The binder covered a mostly helical surface of a carrier domain-containing protein from Opitutae, where exposed leucine, isoleucine and proline side chains lay among acidic residues, with a basic loop to one side. Every effect on binding described here came from structure prediction, so both the complexes and the outcomes were computed rather than measured.

Target sequence: MSPTASPVLSAPADTAPAPADDLRSLLKRCSPPTYTAALNYRRTRDPAHLPAIVFGIIERYVDRPLRPRLQMPAEEIRLTADLGLDSLTLTELVILIEETLQLTLAPEELPRLRTLADLHRFIAAKLPK

Starting design, a 74-residue minibinder: NPEDEEMAEKLLIRILAKFKILLRKLRKKFRKLGGEDDEEVEEAYEKAKEELRKLENKDFEKLERLRREVRERQ

Backbone model:
């Protein structure tokens, strides 16, 4: 009998955010602050955590010599031209964001992701109001 | 030319939709095999991604041709 296979139990405990187990696996290659922000977001759904999550996921996919460019204003950071993210890598990054934040970014939206600020805007548009 | 820009966007959407479908299938398979907790599985995942890039090379070459034509009109 697996408790994880039987979610009919009492309301989630305040001390045990779920589903924490998949977050550890999903964000293993990301920094600890990225994991902490994602855990807090899933527990509270407070969008204040989103910038740290998005930054940490992007940073994981950006080659080390290019990472200093992440200090620029988000409107000026081009995902392909400045960060070197090709189409496949950008798609994988988007999938990781979808799984982490439990939302969907349609493929039709991906060509419109030119800058880091575009990514933040598209994520914000998918949040419950 | 608006028609060329629309065609380039539609091709890009098609390529990205295909990548998304295939990457989700690949990620699901990798999670079943041990996922990010197994270095050998992670290495196999990275190799499979590289093969995916090669497989889609024809569509990518079309996109780069269209994007070059658009830039040359700038």
């Amino acid at each position: 009998m697996s408790p994880t296979a039987s979610p009919v139990l009492s309301a989630p405990a305040d001390t045990a955010p779920a589903p924490a187990d998949d977050l550890r696996s999903l964000l293993k290659r990301c920094s600890p602050p990225t994991y902490t922000a994602a855990l807090n977001y899933r527990r509270t759904r407070d969008p204040a955590h989103l910038p740290a999550i998005v930054f940490g996921i992007i940073e994981r996919y950006v080659d080390r010599p290019l990472r200093p460019r992440l200090q620029m204003p988000a409107e000026e950071i081009r995902l392909t031209a400045d960060l070197g993210l090709d189409s496949l890598t950008l798609t994988e990054l988007v999938i990781l964001i979808e799984e982490t934040l439990q939302l969907t970014l349609a493929p039709e939206e991906l060509p419109r992701l030119r800058t880091l600020a575009d990514l933040h805007r598209f994520i914000a548009a998918k949040l419950p109001k | 030319n608006p028609e060329d820009e629309e065609m380039a966007e539609k091709l890009l959407i098609r390529i990205l939709a295909k990548f998304k479908i295939l990457l989700r299938k690949l990620r699901k398979k990798f999670r079943k095999l041990g996922g990010e907790d197994d270095e050998e599985v992670e290495e196999a995942y990275e190799k499979a991604k590289e093969e995916l890039r090669k497989l889609e090379n024809k569509d990518f070459e079309k996109l780069e041709r269209l994007r070059r034509e658009v830039r040359e009109r700038q």

The binder's first helix supplied most of the contacts, while its connecting loop and second helix supplied the rest. Each candidate was made from the current lead, initially the starting design, and compared with it.

## Candidate 1: Ile13→Leu, Lys20→Leu, Tyr45→Lys

In the first helix, Ile13 touched target Glu108 and Pro111. Lys20 lay against target Thr91 and Ile95, formed a salt bridge with Glu98 and hydrogen-bonded to the Leu105 backbone. Tyr45, in the second helix, hydrogen-bonded to target Glu92. The calculation strongly disfavored the combination. No reliable complex emerged, and no single edit could be blamed.

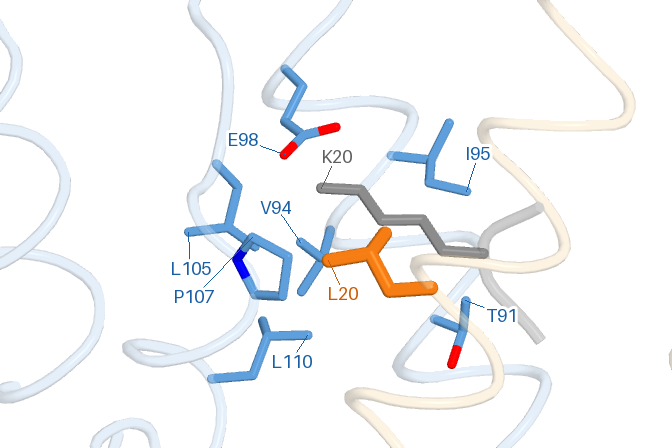
Lys20→Leu near target Thr91, Ile95, Glu98 and Leu105, with the old side chain gray, the new one orange and target residues blue. Throughout, dashed lines are the polar contacts of just the one model drawn; the discussion ignores those that don't recur across predictions.

## Candidate 2: Ile13→Leu, Lys20→Asn, Arg24→Glu

Ile13 and Lys20 were replaced along with Arg24, which also touched target Ile95 and paired with Glu98. A large loss was predicted, with no dependable binding geometry. Removing both positive partners of Glu98 and adding an acid plausibly turned attraction into repulsion.

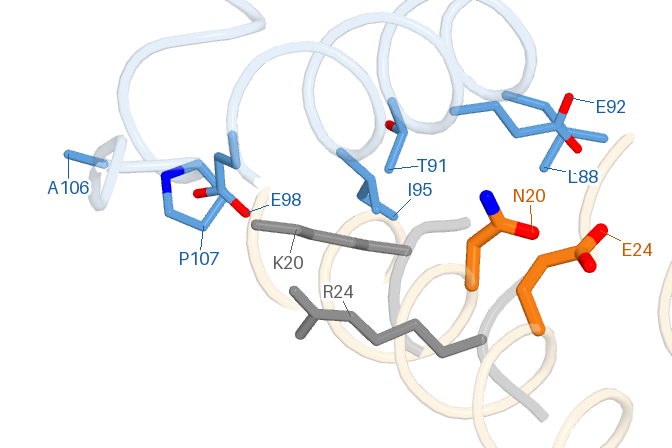
Lys20→Asn and Arg24→Glu near target Ile95 and Glu98.

## Candidate 3: Asp37→Leu

Asp37, in the binder's loop, formed a salt bridge with target Lys28. Leucine was strongly disfavored by the calculation. The binder's placement became uncertain, suggesting that this charge pair helped anchor the loop.

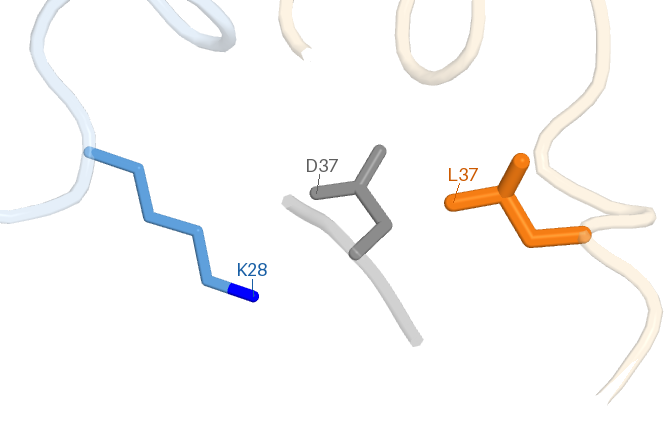
Asp37→Leu beside target Lys28, with the variant overlaid on the earlier pose.

## Candidate 4: Leu23→Ser

Leu23, in the first helix, nestled among target Leu88, Thr91, Glu92 and Ile95. The predicted loss was large, and no convincing complex remained. Small, polar serine probably left this central patch poorly covered.

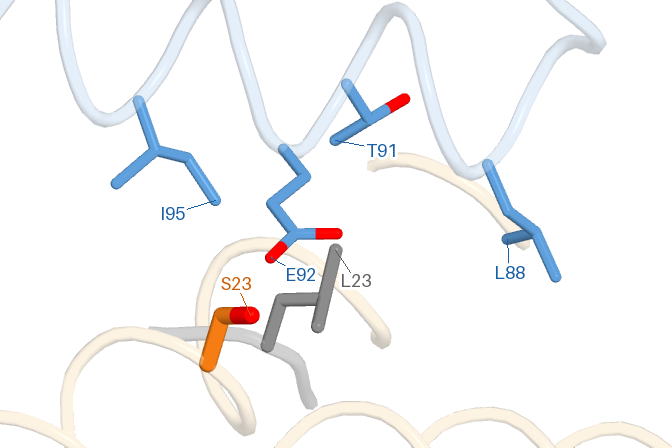
Leu23→Ser among target Leu88, Thr91, Glu92 and Ile95.

## Candidate 5: Ala17→Arg

Ala17, in the first helix, rested on target Pro107. The prediction was essentially unchanged, and the edit was not kept. Arginine retained that contact and added a salt bridge to target Glu108, whose benefit may have been offset by the cost of immobilizing a long side chain.

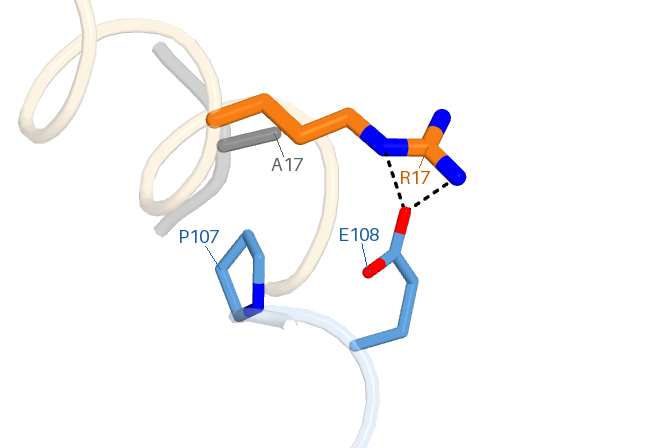
Ala17→Arg beside target Pro107 and Glu108.

## Candidate 6: Arg31→Gly

Arg31, late in the first helix, paired with target Glu99. The edit brought a predicted loss. Glycine made no lasting contact, and although binder Glu9 reached target Pro111, other contacts disappeared, including the bridge from binder Arg27 to target Glu92. Both the missing charge and glycine's poor helix propensity could have contributed.

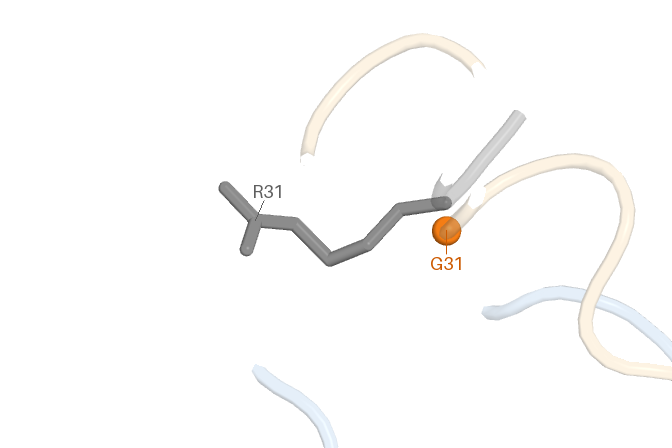
Arg31→Gly, with the old binder overlaid on the new pose and no target residue close enough to draw.

## Candidate 7: Lys20→Leu

Lys20, the partner of target Glu98 and the Leu105 backbone, was now changed alone. The calculation strongly disfavored this and gave no trustworthy pose. Leucine could offer packing but neither polar interaction, a likely reason why this part of candidate 1 was damaging by itself.

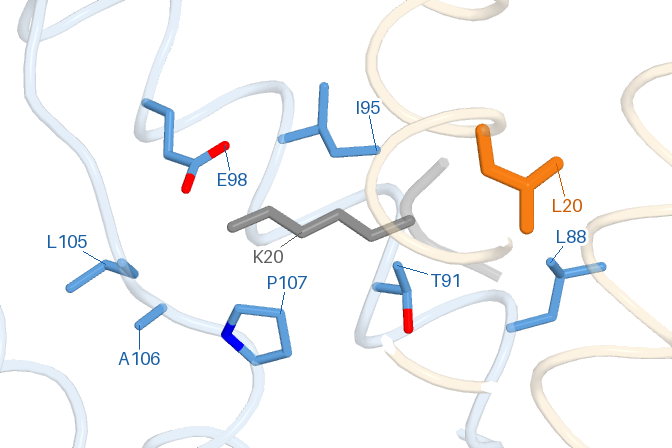
Lys20→Leu near target Ile95, Glu98 and Leu105, with the variant overlaid on the earlier pose.

## Candidate 8: Glu56→Leu

Glu56, in the second helix, had no persistent target contact. The edit gave a predicted gain, and this candidate became the current lead. Leu56 and binder Phe60 both settled against target Leu88, while binder Leu23 lost touch with Leu88 and Thr91, and binder Arg27 with Glu92. Better burial of the target's leucine probably outweighed those losses.

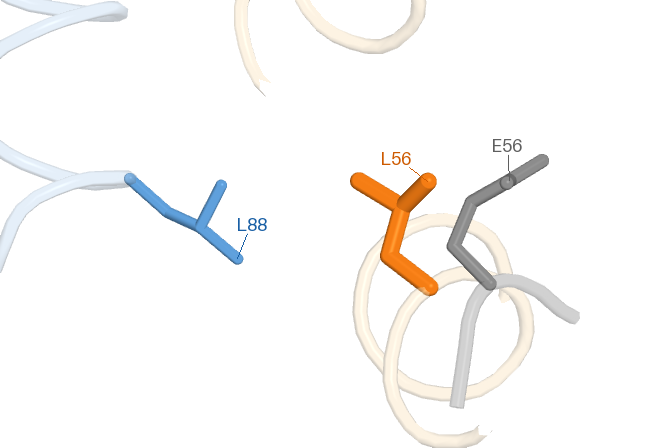
Glu56→Leu beside target Leu88, with the old binder overlaid on the new pose.

## Candidate 9: Glu43→Ala

Glu43, in the second helix, did not engage the target. The calculation was indifferent to the edit, which was not retained. Alanine made no steady contact either, consistent with a position outside the interface.

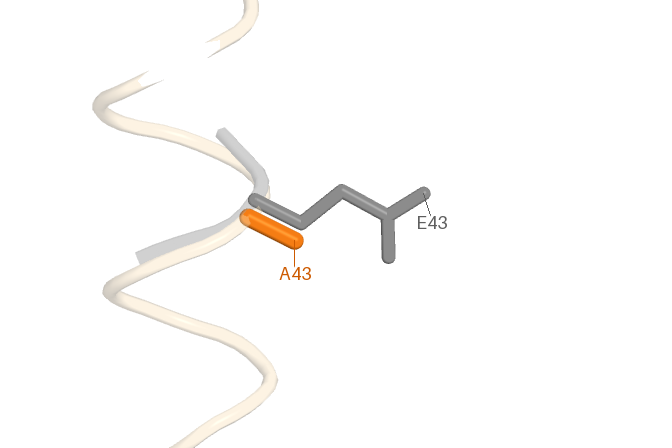
Glu43→Ala, with no target residue near enough to show.

## Candidate 10: Ile13→Val, Lys20→Glu, Phe60→Met

Ile13 touched target Pro107, Glu108 and Pro111, Lys20 held its usual partners, and Phe60 covered target Leu88. Together the edits caused a large predicted loss. Val13 kept only Pro111, Glu20 merely grazed the target, and Met60 disengaged. An acid facing target Glu98 was a likely contributor, though it was not tested alone.

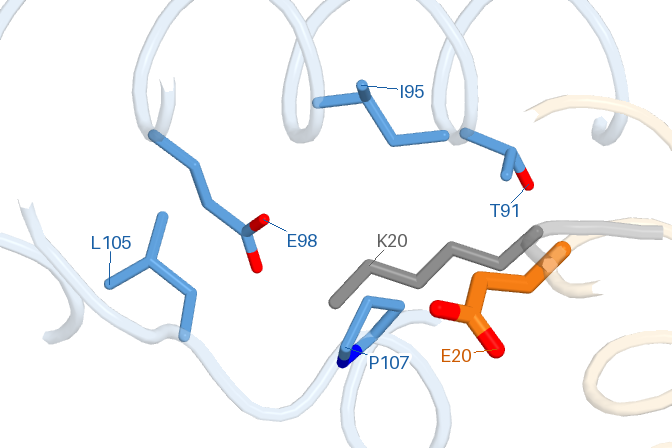
Lys20→Glu near target Thr91, Ile95, Glu98 and Leu105.

## Candidate 11: Arg31→Gln

In the current lead, Arg31 only brushed target Asp22. Glutamine was strongly disfavored by the calculation. It skimmed target Ser25, while binder Arg27 and Leu56 lost their packing against target Ile95 and Leu88, respectively. The local contacts did not explain so large an effect.

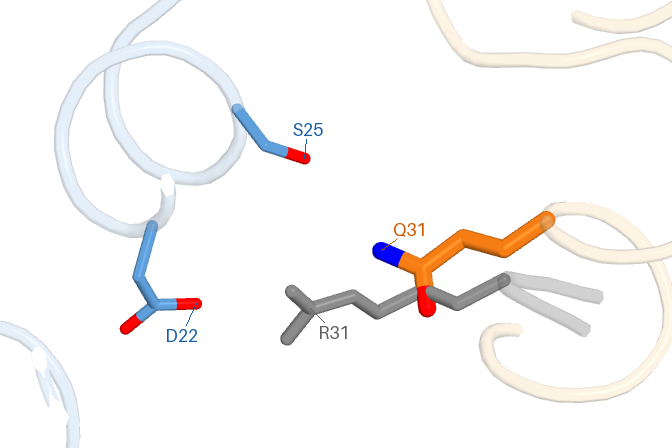
Arg31→Gln near target Asp22 and Ser25.

## Candidate 12: Asp37→Leu

This edit recurred with Leu56 present and Asp37 still paired with target Lys28. Again the predicted loss was large. Leu37 found no stable partner, reinforcing the inference that the salt bridge mattered.

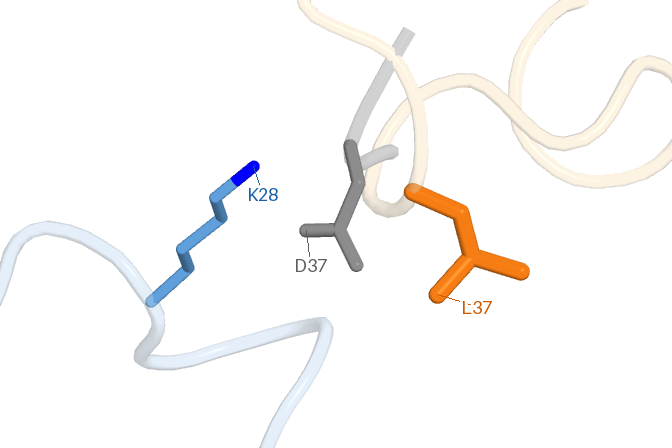
Asp37→Leu beside target Lys28.

## Candidate 13: Leu16→Glu, Phe19→Trp, Glu36→Thr

In the first helix, Leu16 touched target Ser87, Leu110 and Pro111, and Phe19 touched target Leu88 and Thr91. The loop's Glu36 made a backbone hydrogen bond with target Lys28. The set was heavily disfavored by the calculation. Glu16 and Trp19 hydrogen-bonded to target Ser87 and the Leu88 backbone, respectively, and Thr36 met target Ser25. Despite further new contacts, several first-helix residues left the target's prolines, perhaps because a charge had entered a nonpolar patch.

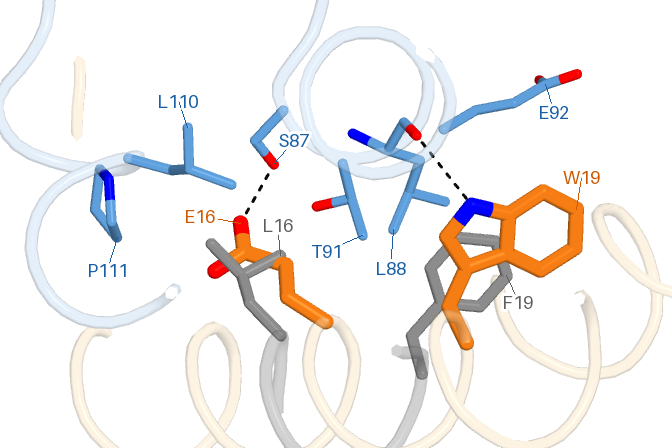
Leu16→Glu and Phe19→Trp near target Ser87, Leu88, Thr91, Leu110 and Pro111.

## Candidate 14: Leu12→Met, Arg27→Asn, Arg53→Tyr

Leu12 touched target Pro111. Arg27 lay on target Ile95 and paired with Glu99, while Arg53, in the second helix, lay on target Leu88 and paired with Asp86. A large predicted loss followed. Met12 and Tyr53 preserved their packing, but Asn27 scarcely reached Ile95. Losing both salt bridges was the probable cause, though the edits were not separated.

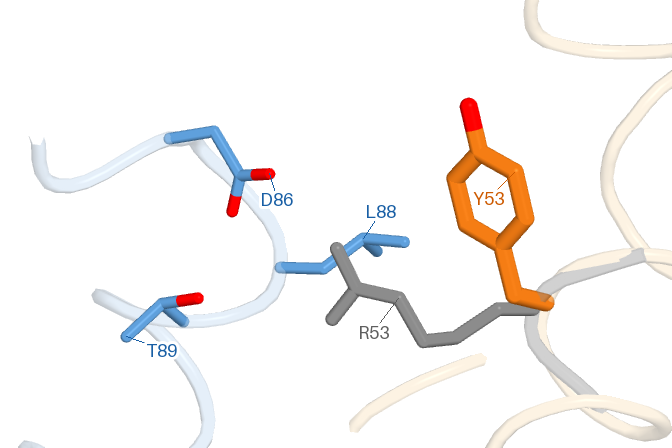
Arg53→Tyr near target Asp86, Leu88 and Thr89.

## Candidate 15: Arg24→Gln, Leu56→Ala, Phe60→Leu

Arg24 contacted target Ile95 and Glu98, while Leu56 and Phe60 covered target Leu88. The prediction hardly moved, so the current lead stayed. Gln24 kept only Ile95, and both smaller side chains left Leu88. Compensation may have come from binder Leu52 reaching Leu88, and from binder Leu23 and Arg27 regaining target Thr91 and Glu92.

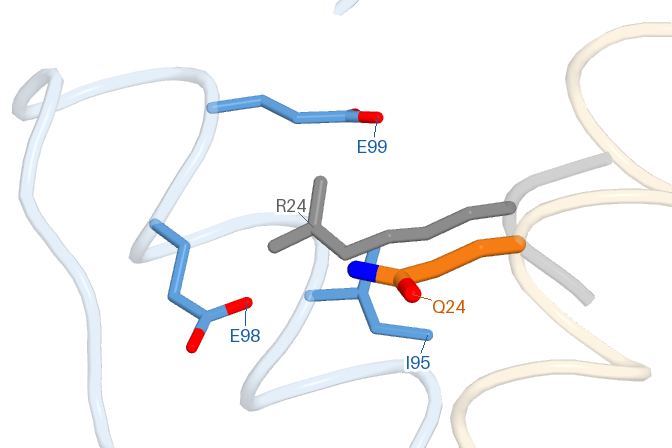
Arg24→Gln near target Ile95, Glu98 and Glu99.

## Candidate 16: Glu9→Met

Glu9, early in the first helix, had originally paired with target Arg112 but lacked a steady partner in the current lead. The calculation favored methionine, which was carried forward. Met9 lay against target Pro111, probably extending the nonpolar interface. Binder Leu23 and Arg27 recovered target Thr91 and Glu92, while binder Phe19 lost its packing.

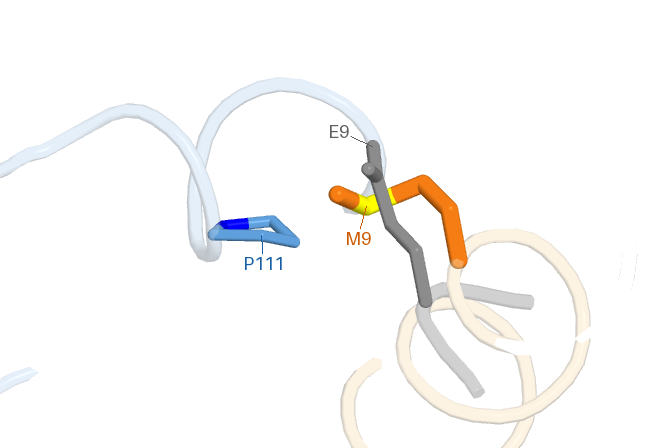
Glu9→Met beside target Pro111.

## Candidate 17: Leu22→Lys, Lys29→Glu, Leu56→Met

Leu22 and Lys29, in the first helix, had no lasting target contacts, whereas Leu56 now touched target Ser87 and Leu88. The result was a predicted gain, and all three edits were kept. Met56 held the same partners, and Lys22 and Glu29 stayed off the interface. In the binder's loop, Glu36 reached target Arg29 and Asp37 re-formed its bridge to target Lys28. The benefit may have been indirect, and no single edit could be credited.

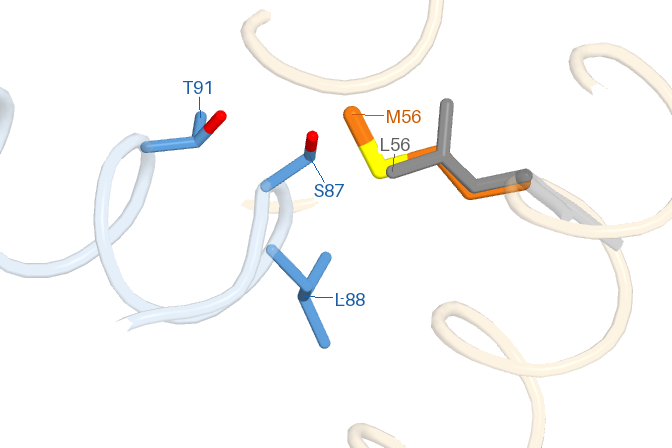
Leu56→Met near target Ser87, Leu88 and Thr91.

## What the predictions favored

Candidate 17 was the best design overall, a large predicted gain over the start. It carried Glu9→Met, Leu22→Lys, Lys29→Glu and Glu56→Met.

Final sequence: NPEDEEMAMKLLIRILAKFKIKLRKLRKEFRKLGGEDDEEVEEAYEKAKEELRKLMNKDFEKLERLRREVRERQ

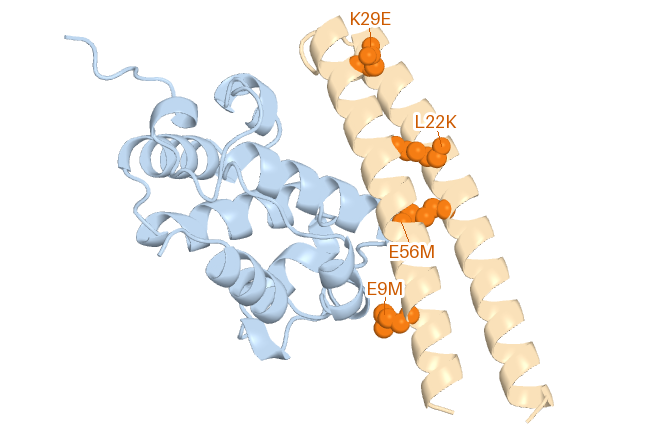
The final complex, with the target pale blue, the binder pale orange and side chains differing from the start as orange spheres.

The predictions favored nonpolar cover over two parts of the target. Binder Met9, Leu12, Ile13, Leu16 and Ala17 covered the patch around target Pro107 and Pro111. Binder Leu23 filled the space between target Leu88 and Ile95, supported by leucine or methionine at binder position 56, although alanine there was tolerated alongside other edits.

Around that packing, the predictions favored complementary charges: binder Lys20 for target Glu98 and the Leu105 backbone, binder Asp37 for target Lys28, and arginine at binder position 31, near target Glu99. Binder Arg27 and Arg53 also appeared worth keeping, though they were only changed together. The edits to avoid were those that removed these charges or put polar side chains into the nonpolar patches, and an extra salt bridge or hydrogen bond did not by itself ensure a predicted gain.